The target is translation initiation factor 1A from Archaea.

Target sequence: MEQGPRRTENQGGPLSNVQANPDEYIRVKLPNKKKREIFGVVDQALGGGHLKIFCEDGKMRLGRIRGKLKKRMWMREGDLVIVCPWDFQDDKCDVLYRYTHIQSQNMARRNLVPKHLESLLM

Starting binder sequence: SGEDEDERERRYVRRVLRRLERALKRFRRRLRKRNPAELYKRWKRIAKKLKRLQKKLEEESGADRPHFIRAIRRVQIAIFQLIFKLEEAAS

Predicted complex (target, then binder):
């Protein structure tokens, strides 16, 4: 008489974690509010590693792509990004991260993107 | 066979343009309560641009699609800048 535990595989469902941590749920990077990071959407690529970015606080900022992200060509209009505004020049920011289109759509479906930026993710 | 990719994208874009139109109508109602003339002028320019985009989509001009999508995004951003400016003026 063999007692197969195979039903535990079926009964367990596909989710392996019942403890829900919001950051674990999304599996993507979020702006760290303690570091003054916020969302933005690229409005215009200006060349030379610079972008115009519409930020979640409603301000348009000149964004600088940091040296480690030298592939500025992969950032396009409509991309969702994480930025950090400069301390002394609030109309400028550093671009810290770029989401893929799939990532940004998934985040929008889960209400993780501010509503006014969410509508810019076509 | 399935639906044309171009036709499906056009339906999606049409839905986006309608959402922007509704947002402008809601914004317009707020303006009447407050009546800031400068914001009303900006609203009019944006509403005109949105109407031209709606007409262009229906005419099937053969336009450069990436350029068209960029124009839509600029309208979306302009609408939200209006909303933020109105909210700043109210606070």
């Amino acid at each position: 008489m063999e007692q197969g535990p195979r039903r535990t595989e079926n009964q367990g469902g596909p989710l392996s974690n019942v403890q829900a941590n919001p950051d674990e749920y999304i599996r993507v990077k979020l702006p760290n509010k303690k570091k003054r990071e916020i969302f933005g959407v690229v409005d215009q690529a200006l060349g030379g590693g610079h972008l115009k970015i519409f930020c979640e606080d409603g301000k348009m900022r000149l964004g600088r792509i940091r040296g480690k992200l030298k592939k500025r060509m992969w950032m396009r209009e409509g991309d969702l990004v994480i930025v950090c505004p400069w301390d002394f020049q609030d109309d400028k920011c550093d671009v810290l991260y770029r989401y893929t289109h799939i990532q940004s759509q998934n985040m929008a479906r889960r209400n993780l993107v501010p509503k006014h930026l969410e509508s810019l993710l076509m | 066979s399935g639906e044309d990719e171009d036709e499906r994208e056009r339906r999606y874009v049409r839905r986006v343009l309608r959402r922007l139109e509704r947002a402008l109508k809601r914004f317009r109602r707020r303006l009447r309560k407050r009546n800031p003339a400068e914001l009303y002028k900006r609203w009019k320019r944006i509403a005109k641009k949105l109407k031209r985009l709606q007409k262009k989509l229906e005419e099937e001009s053969g336009a450069d699609r990436p350029h068209f999508i960029r124009a839509i995004r600029r309208v979306q951003i302009a609408i939200f800048q209006l909303i933020f400016k109105l909210e700043e003026a109210a606070s």

All structures and outcomes here are computed predictions, and no binding has been measured.

## Candidate 1

R74I, F80Y and Q81K alter the binder's third helix. Arg74 forms a salt bridge with target Asp43 and a hydrogen bond with Gln44. Phe80 rests against target Phe54, His116 and Ser119, and Gln81 against Phe54.

The candidate ranks worse, so the starting sequence remains the working design. The model cannot place the variant reliably. Losing the salt bridge and putting a charge beside an aromatic ring are both plausible costs.

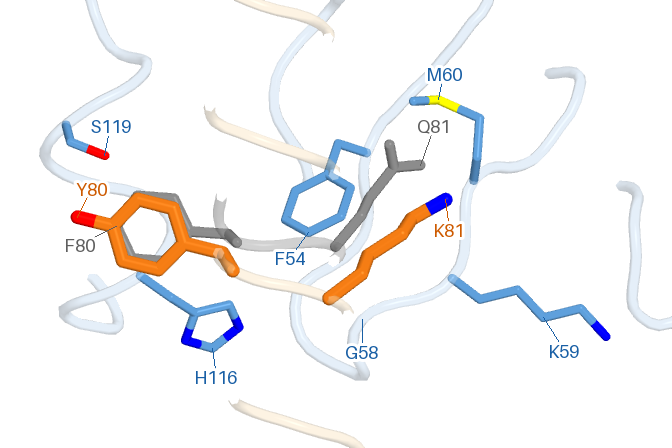
F80Y and Q81K near target Phe54, Met60, His116 and Ser119, with old side chains gray, new ones orange and target residues blue. Each close-up shows one of several predicted models, with close polar atoms joined by dashes; the text follows the consensus of the predictions, so the two can differ.

## Candidate 2

R74K, I77L and F84V come together. Binder Arg74 pairs with target Asp43, Ile77 nestles among target Asp43, Phe54, Met60 and Leu120, and Phe84 covers target Asp57, Gly58 and His116.

Predicted binding is weaker, and the set is dropped. No dependable complex emerges. Each substitution preserves charge or hydrophobicity, which suggests that side-chain shape also matters.

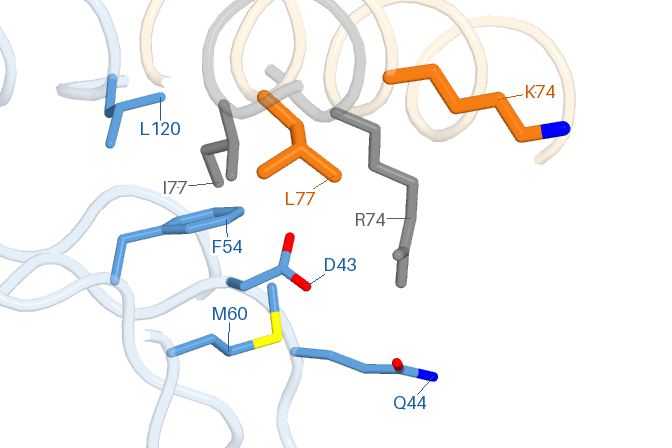
I77L and R74K beside target Asp43, Gln44, Phe54, Met60 and Leu120.

## Candidate 3

F80Y alone adds a hydroxyl to the binder ring that touches target Phe54, His116 and Ser119.

The ranking is essentially unchanged, and Phe80 stays. Tyrosine still meets target Phe54 and His116, though not Ser119. This tolerance suggests that the trouble in candidate 1 involves the other two substitutions.

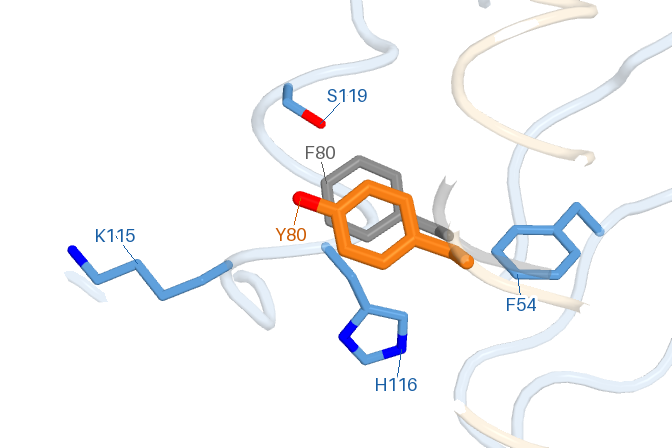
F80Y near target Phe54, His116 and Ser119.

## Candidate 4

V13L enlarges a residue in the binder's first helix that has no consistent target contact.

It performs about equally in silico and is not adopted. Leucine also stays clear of the target, which probably explains the indifference.

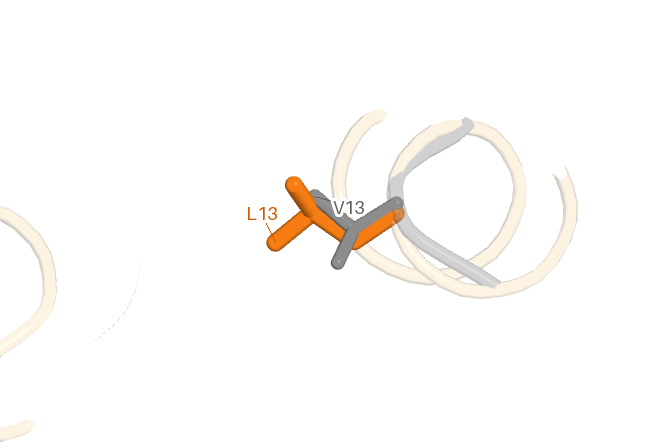
V13L, with no target residue close enough to draw.

## Candidate 5

V16F and I77N are paired. Binder Val16 lies outside the interface, while Ile77 contacts target Asp43, Phe54, Met60 and Leu120.

The pair is computed to be unfavorable and is discarded. The binder's placement becomes uncertain. Polar asparagine probably suits this largely hydrophobic patch poorly, although the bulkier Phe16 could also disturb the binder's fold.

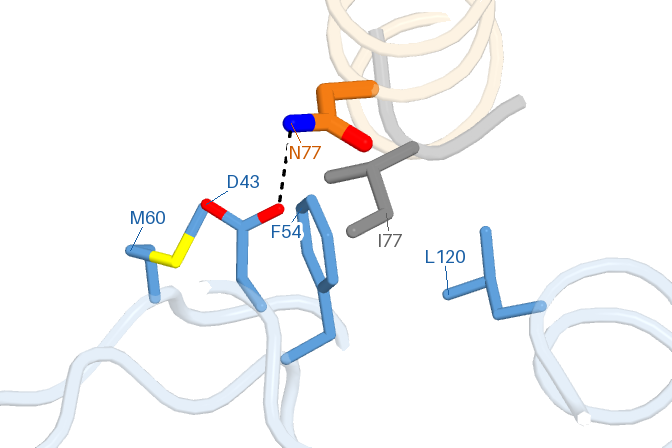
I77N among target Asp43, Phe54, Met60 and Leu120.

## Candidate 6

Y12N, Y40I and Q81M touch all three binder helices. Tyr12 grazes target Leu121 and Met122, Tyr40 has no regular partner on the target, and Gln81 lies against target Phe54.

This candidate ranks better and becomes the working design. Met81 keeps the contact with target Phe54, while Asn12 and Ile40 make no lasting ones. Binder Arg73 gains a salt bridge to target Asp43, and binder Phe80 reaches target Leu120. Flexible, nonpolar methionine may suit the aromatic ring better than glutamine, but its contribution is not isolated.

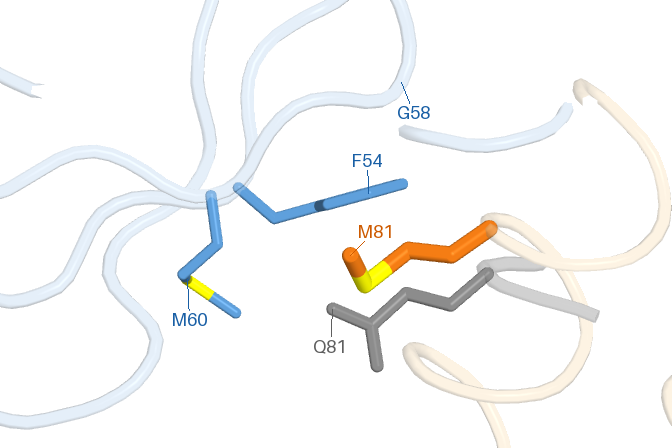
Q81M beside target Phe54, Gly58 and Met60.

## Candidate 7

The substitutions are K51L, E58I and I77H. Binder Lys51 touches target Ser119, Glu58 brushes target Met122, and Ile77 occupies the patch around target Phe54 and Leu120.

The variant underperforms badly in silico and is set aside. It has no trustworthy bound arrangement. Histidine's flat, polar ring may fit poorly in isoleucine's place, though the two changes in the second helix could contribute.

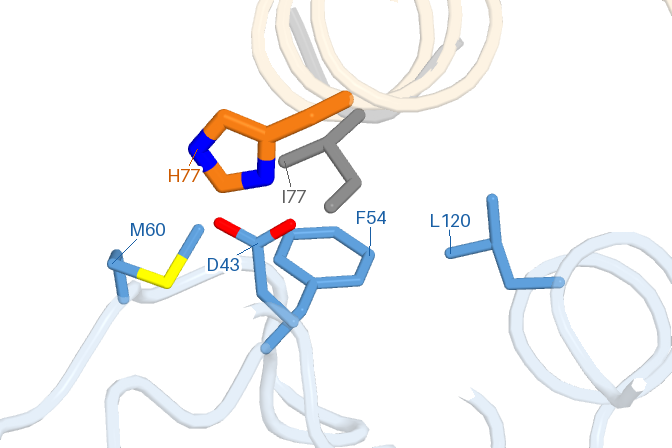
I77H overlaid on the earlier complex, near target Asp43, Phe54, Met60 and Leu120.

## Candidate 8

R74K, Q76K and F80L return to the third helix. In the working design, Arg74 only skims target Asp43 and Gln44, Gln76 leans on target Leu120, and Phe80 touches target Phe54, His116, Ser119 and Leu120.

Predicted binding is stronger, and all three are carried forward. Lys74 forms salt bridges with target Asp43 and Glu77 and a hydrogen bond to the Asp43 backbone. Lys76 hydrogen-bonds to the backbone of target Ser119 while lying along Ser119 and Leu120. Leu80 retains target Phe54, His116 and Leu120.

Nearby, binder Met81 reaches target Met60. Binder Arg73 moves against target Gly78, giving up its polar links to Val42, Asp43 and Leu120. The lysines' new bonds may outweigh that loss, but no single substitution can be credited.

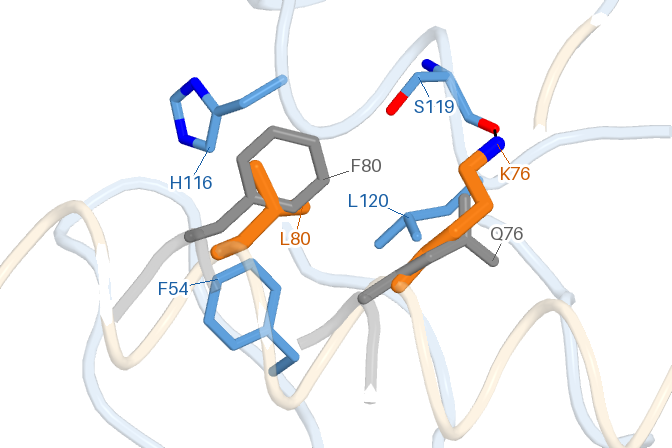
F80L and Q76K near target Phe54, His116, Ser119 and Leu120.

## Candidate 9

E58A shortens a side chain in the binder's second helix that rests against target Met122.

The substitution is expected to enhance affinity and joins the working design. Ala58 makes no persistent target contact, but binder Glu9 now meets target Met122, and binder Asn12 meets target Ser119. Removing the glutamate may let the target's C-terminal tail settle against the first helix.

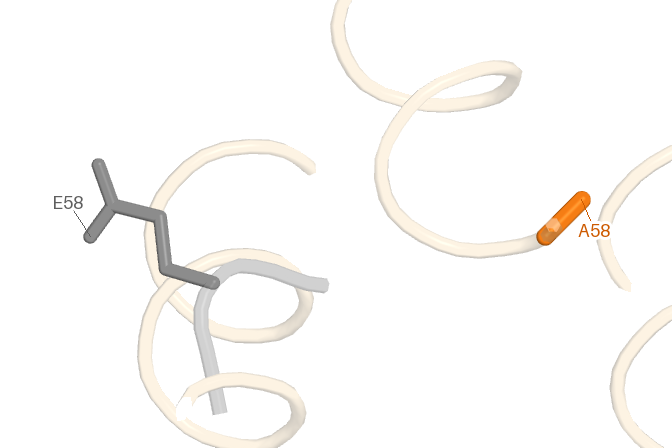
E58A, with no target residue near enough to show.

## Candidate 10

N12Q, R70H and F84Y each change an interface residue. Binder Asn12 touches target Ser119, Arg70 forms a salt bridge with target Glu77, and Phe84 lies over target Asp57, Gly58 and His116.

The candidate ranks far worse and is not kept. The model finds no convincing way to dock it. Mostly neutral histidine is unlikely to preserve the salt bridge, and the larger residues at 12 and 84 may crowd their neighbors.

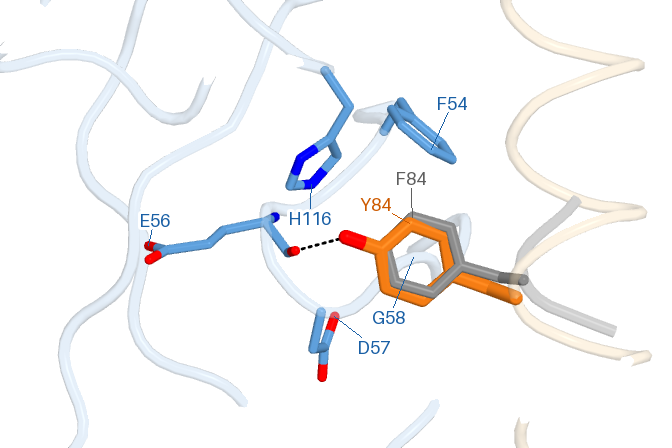
F84Y near target Asp57, Gly58 and His116.

## Candidate 11

K74R restores the original arginine. Binder Lys74 currently pairs with target Asp43 and Glu77 and hydrogen-bonds to the Asp43 backbone.

The reversal is computed to be unfavorable, so Lys74 stays. Arginine keeps the salt bridges but loses the backbone bond. Binder Glu9 and Asn12 also leave target Met122 and Ser119, suggesting that the larger side chain shifts the binder in this background.

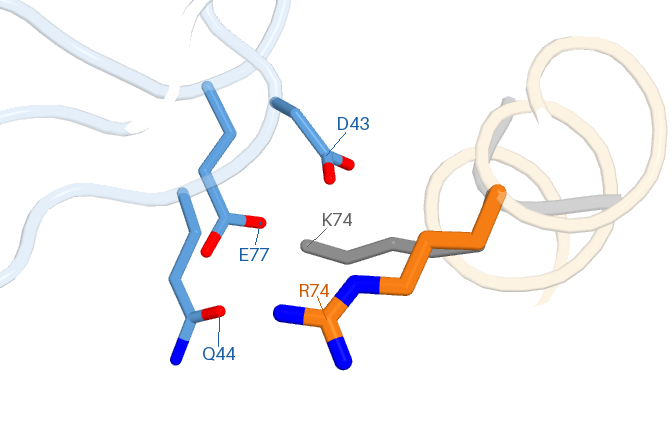
K74R beside target Asp43, Gln44 and Glu77.

## Candidate 12

R28E reverses a charge in the binder's first helix, at a position with no stable target contact.

It is expected to reduce affinity and is left out. Glu28 does not engage the target either, yet binder Glu9 and Ile69 lose target Met122, and binder Asn12 loses target Ser119. Local contacts do not explain this distant effect.

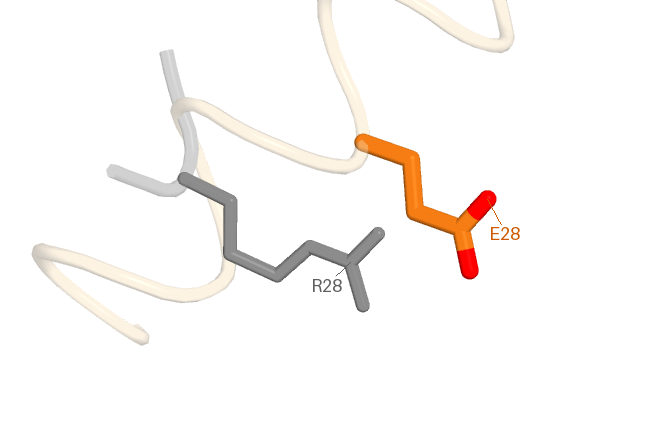
R28E, with no target residue within drawing range.

## Candidate 13

R73H, K76R and F84I are combined. Binder Arg73 lies against target Gly78 and Leu120, Lys76 bonds to the target Ser119 backbone and touches Leu120, and Phe84 covers target Asp57, Gly58 and His116.

Predicted binding is much weaker, and the working design stands. The complex is too uncertain to assign contacts. Histidine may lack the reach of Arg73, and isoleucine the broad face of Phe84, but the effects cannot be separated.

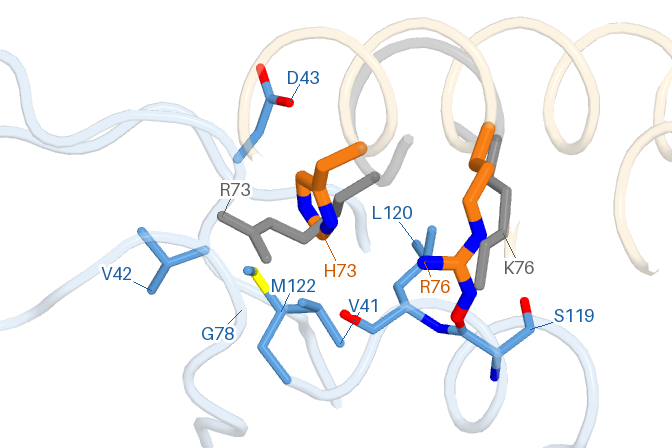
R73H and K76R near target Asp43, Gly78, Ser119 and Leu120.

## Candidate 14

I77A and L80Y alter adjacent turns of the third helix. Both binder residues touch target Phe54 and Leu120, with Ile77 also meeting Asp43 and Leu80 meeting His116.

The pair proves strongly unfavorable in the calculation and is abandoned. No reliable binding mode is found. Since tyrosine at 80 is tolerated in candidate 3, albeit in another background, a cavity left by Ala77 is the likelier cause.

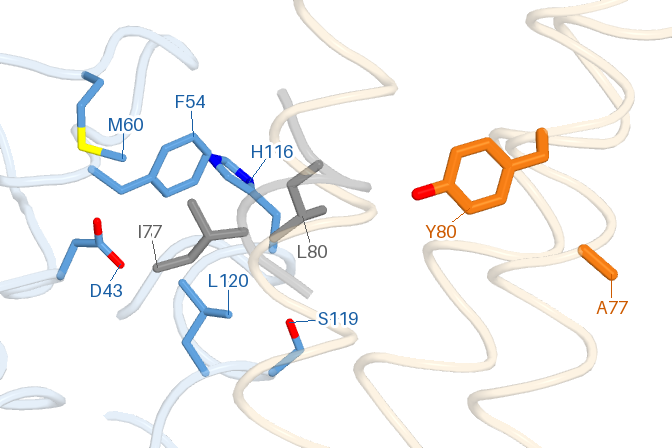
L80Y and I77A overlaid on the earlier complex, near target Asp43, Phe54, His116 and Leu120.

## Candidate 15

R15Y accompanies K74R. Binder Arg15 makes glancing contact with target Lys115 and Ser119, while Lys74 holds target Asp43 and Glu77.

This candidate outperforms the working design in silico and replaces it. Tyr15 lies against target Lys115, His116 and Ser119, and binder Asn12 gains hydrogen bonds to the backbone of target Ser119 and Leu121. Arg74 keeps the salt bridges and the Asp43 backbone bond and adds contact with target Gln44. Binder Arg73 leaves target Leu120.

Because K74R alone ranks worse on the same background, Tyr15 probably drives the gain, either directly or by changing how Arg74 sits. Its ring offers a broad surface and removes a positive charge near target Lys115.

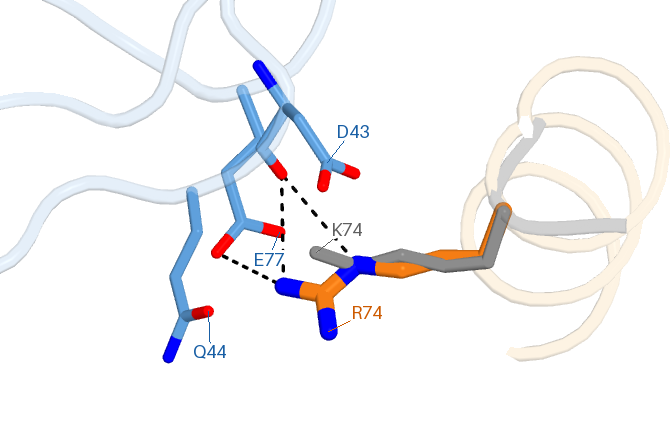
K74R with target Asp43, Gln44 and Glu77.

## Candidate 16

R8T, L57V and I72V each shrink a binder side chain. Arg8 lightly touches target Gln105, Ala108, Leu121 and Met122, Leu57 grazes target Met122, and Ile72 has no sustained target contact.

The set underperforms by a wide margin in silico and is dropped. None of the new residues engages the target. Binder Glu9 loses target Met122, and binder Asn12 loses its hold on target Ser119. The original residues may support the target's tail or the binder's own packing.

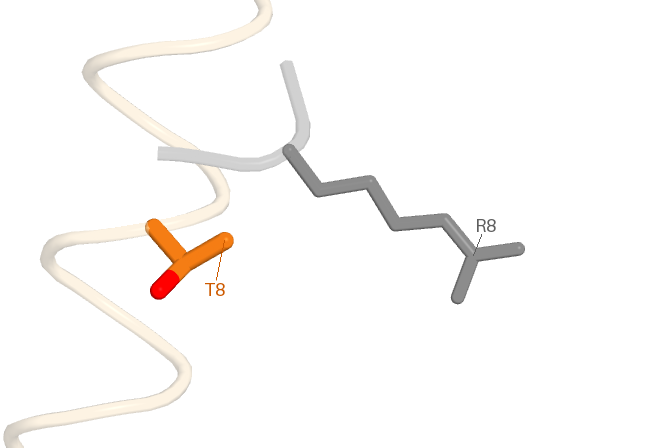
R8T, with no target residue close enough to appear.

## Candidate 17

E9I, R18E and L50V are made together. Binder Glu9 rests against target Met122, whereas Arg18 and Leu50 have no regular target contacts.

The candidate ranks much worse and is not carried forward. The new residues make no steady contacts with the target. Binder Gln54 picks up target Met122, but binder Asn12 loses its bonds to target Ser119 and Leu121. Loosening the first helix from the tail is a likely cost, though the responsible substitution is unclear.

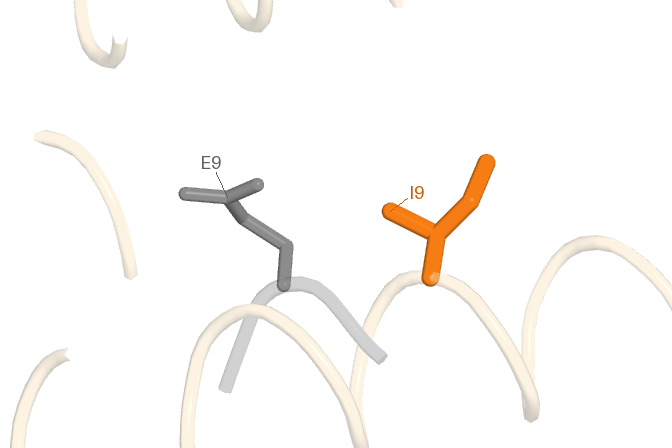
E9I, with no target residue near enough to draw.

## The final design

Candidate 15 is the best overall, ranking far better than the start, with a confidently predicted interface. It carries Y12N, R15Y, Y40I, E58A, Q76K, F80L and Q81M, with position 74 back at arginine.

Final binder sequence: SGEDEDERERRNVRYVLRRLERALKRFRRRLRKRNPAELIKRWKRIAKKLKRLQKKLAEESGADRPHFIRAIRRVKIAILMLIFKLEEAAS

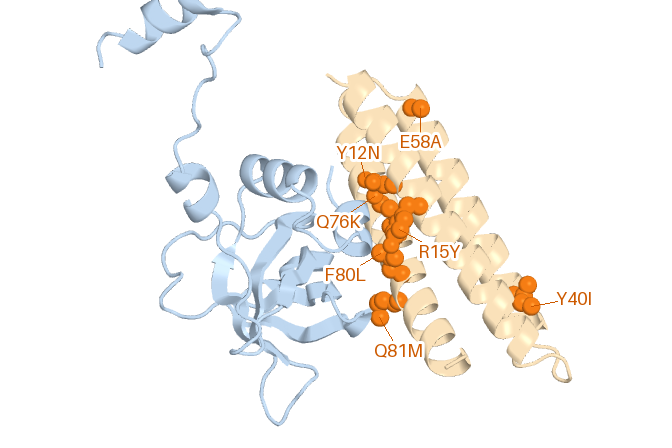
The final complex, with the target pale blue, the binder pale orange and side chains that differ from the start as orange spheres.

## What the predictions favor

The predictions favor a hydrophobic face on the binder's third helix. Ile77, Leu80 and Met81 surround target Phe54 and extend to Leu120, His116 and Met60, while Phe84 covers the target's Asp57–Gly58 turn. Position 80 accepts leucine or an aromatic ring. Every candidate that replaces Ile77 or Phe84 ranks worse, though always with other substitutions present.

Beside that face, long cationic side chains suit the target's acids. Binder Arg70, Arg73 and Arg74 pair with target Glu77, and Arg74 also holds Asp43. The choice of lysine or arginine at 74 depends on the rest of the design.

Along the target's C-terminal stretch, the model favors an aromatic binder Tyr15 against Lys115 and His116, and backbone hydrogen bonds from binder Asn12 and Lys76. Binder Glu9 and Ile69 flank target Met122, with alanine preferred to glutamate at binder position 58.

The predictions argue against small or polar residues at binder position 77, loss of positive charge at 70, 73 or 74, and changes that pull the first helix off the target's tail, including distant ones such as R28E.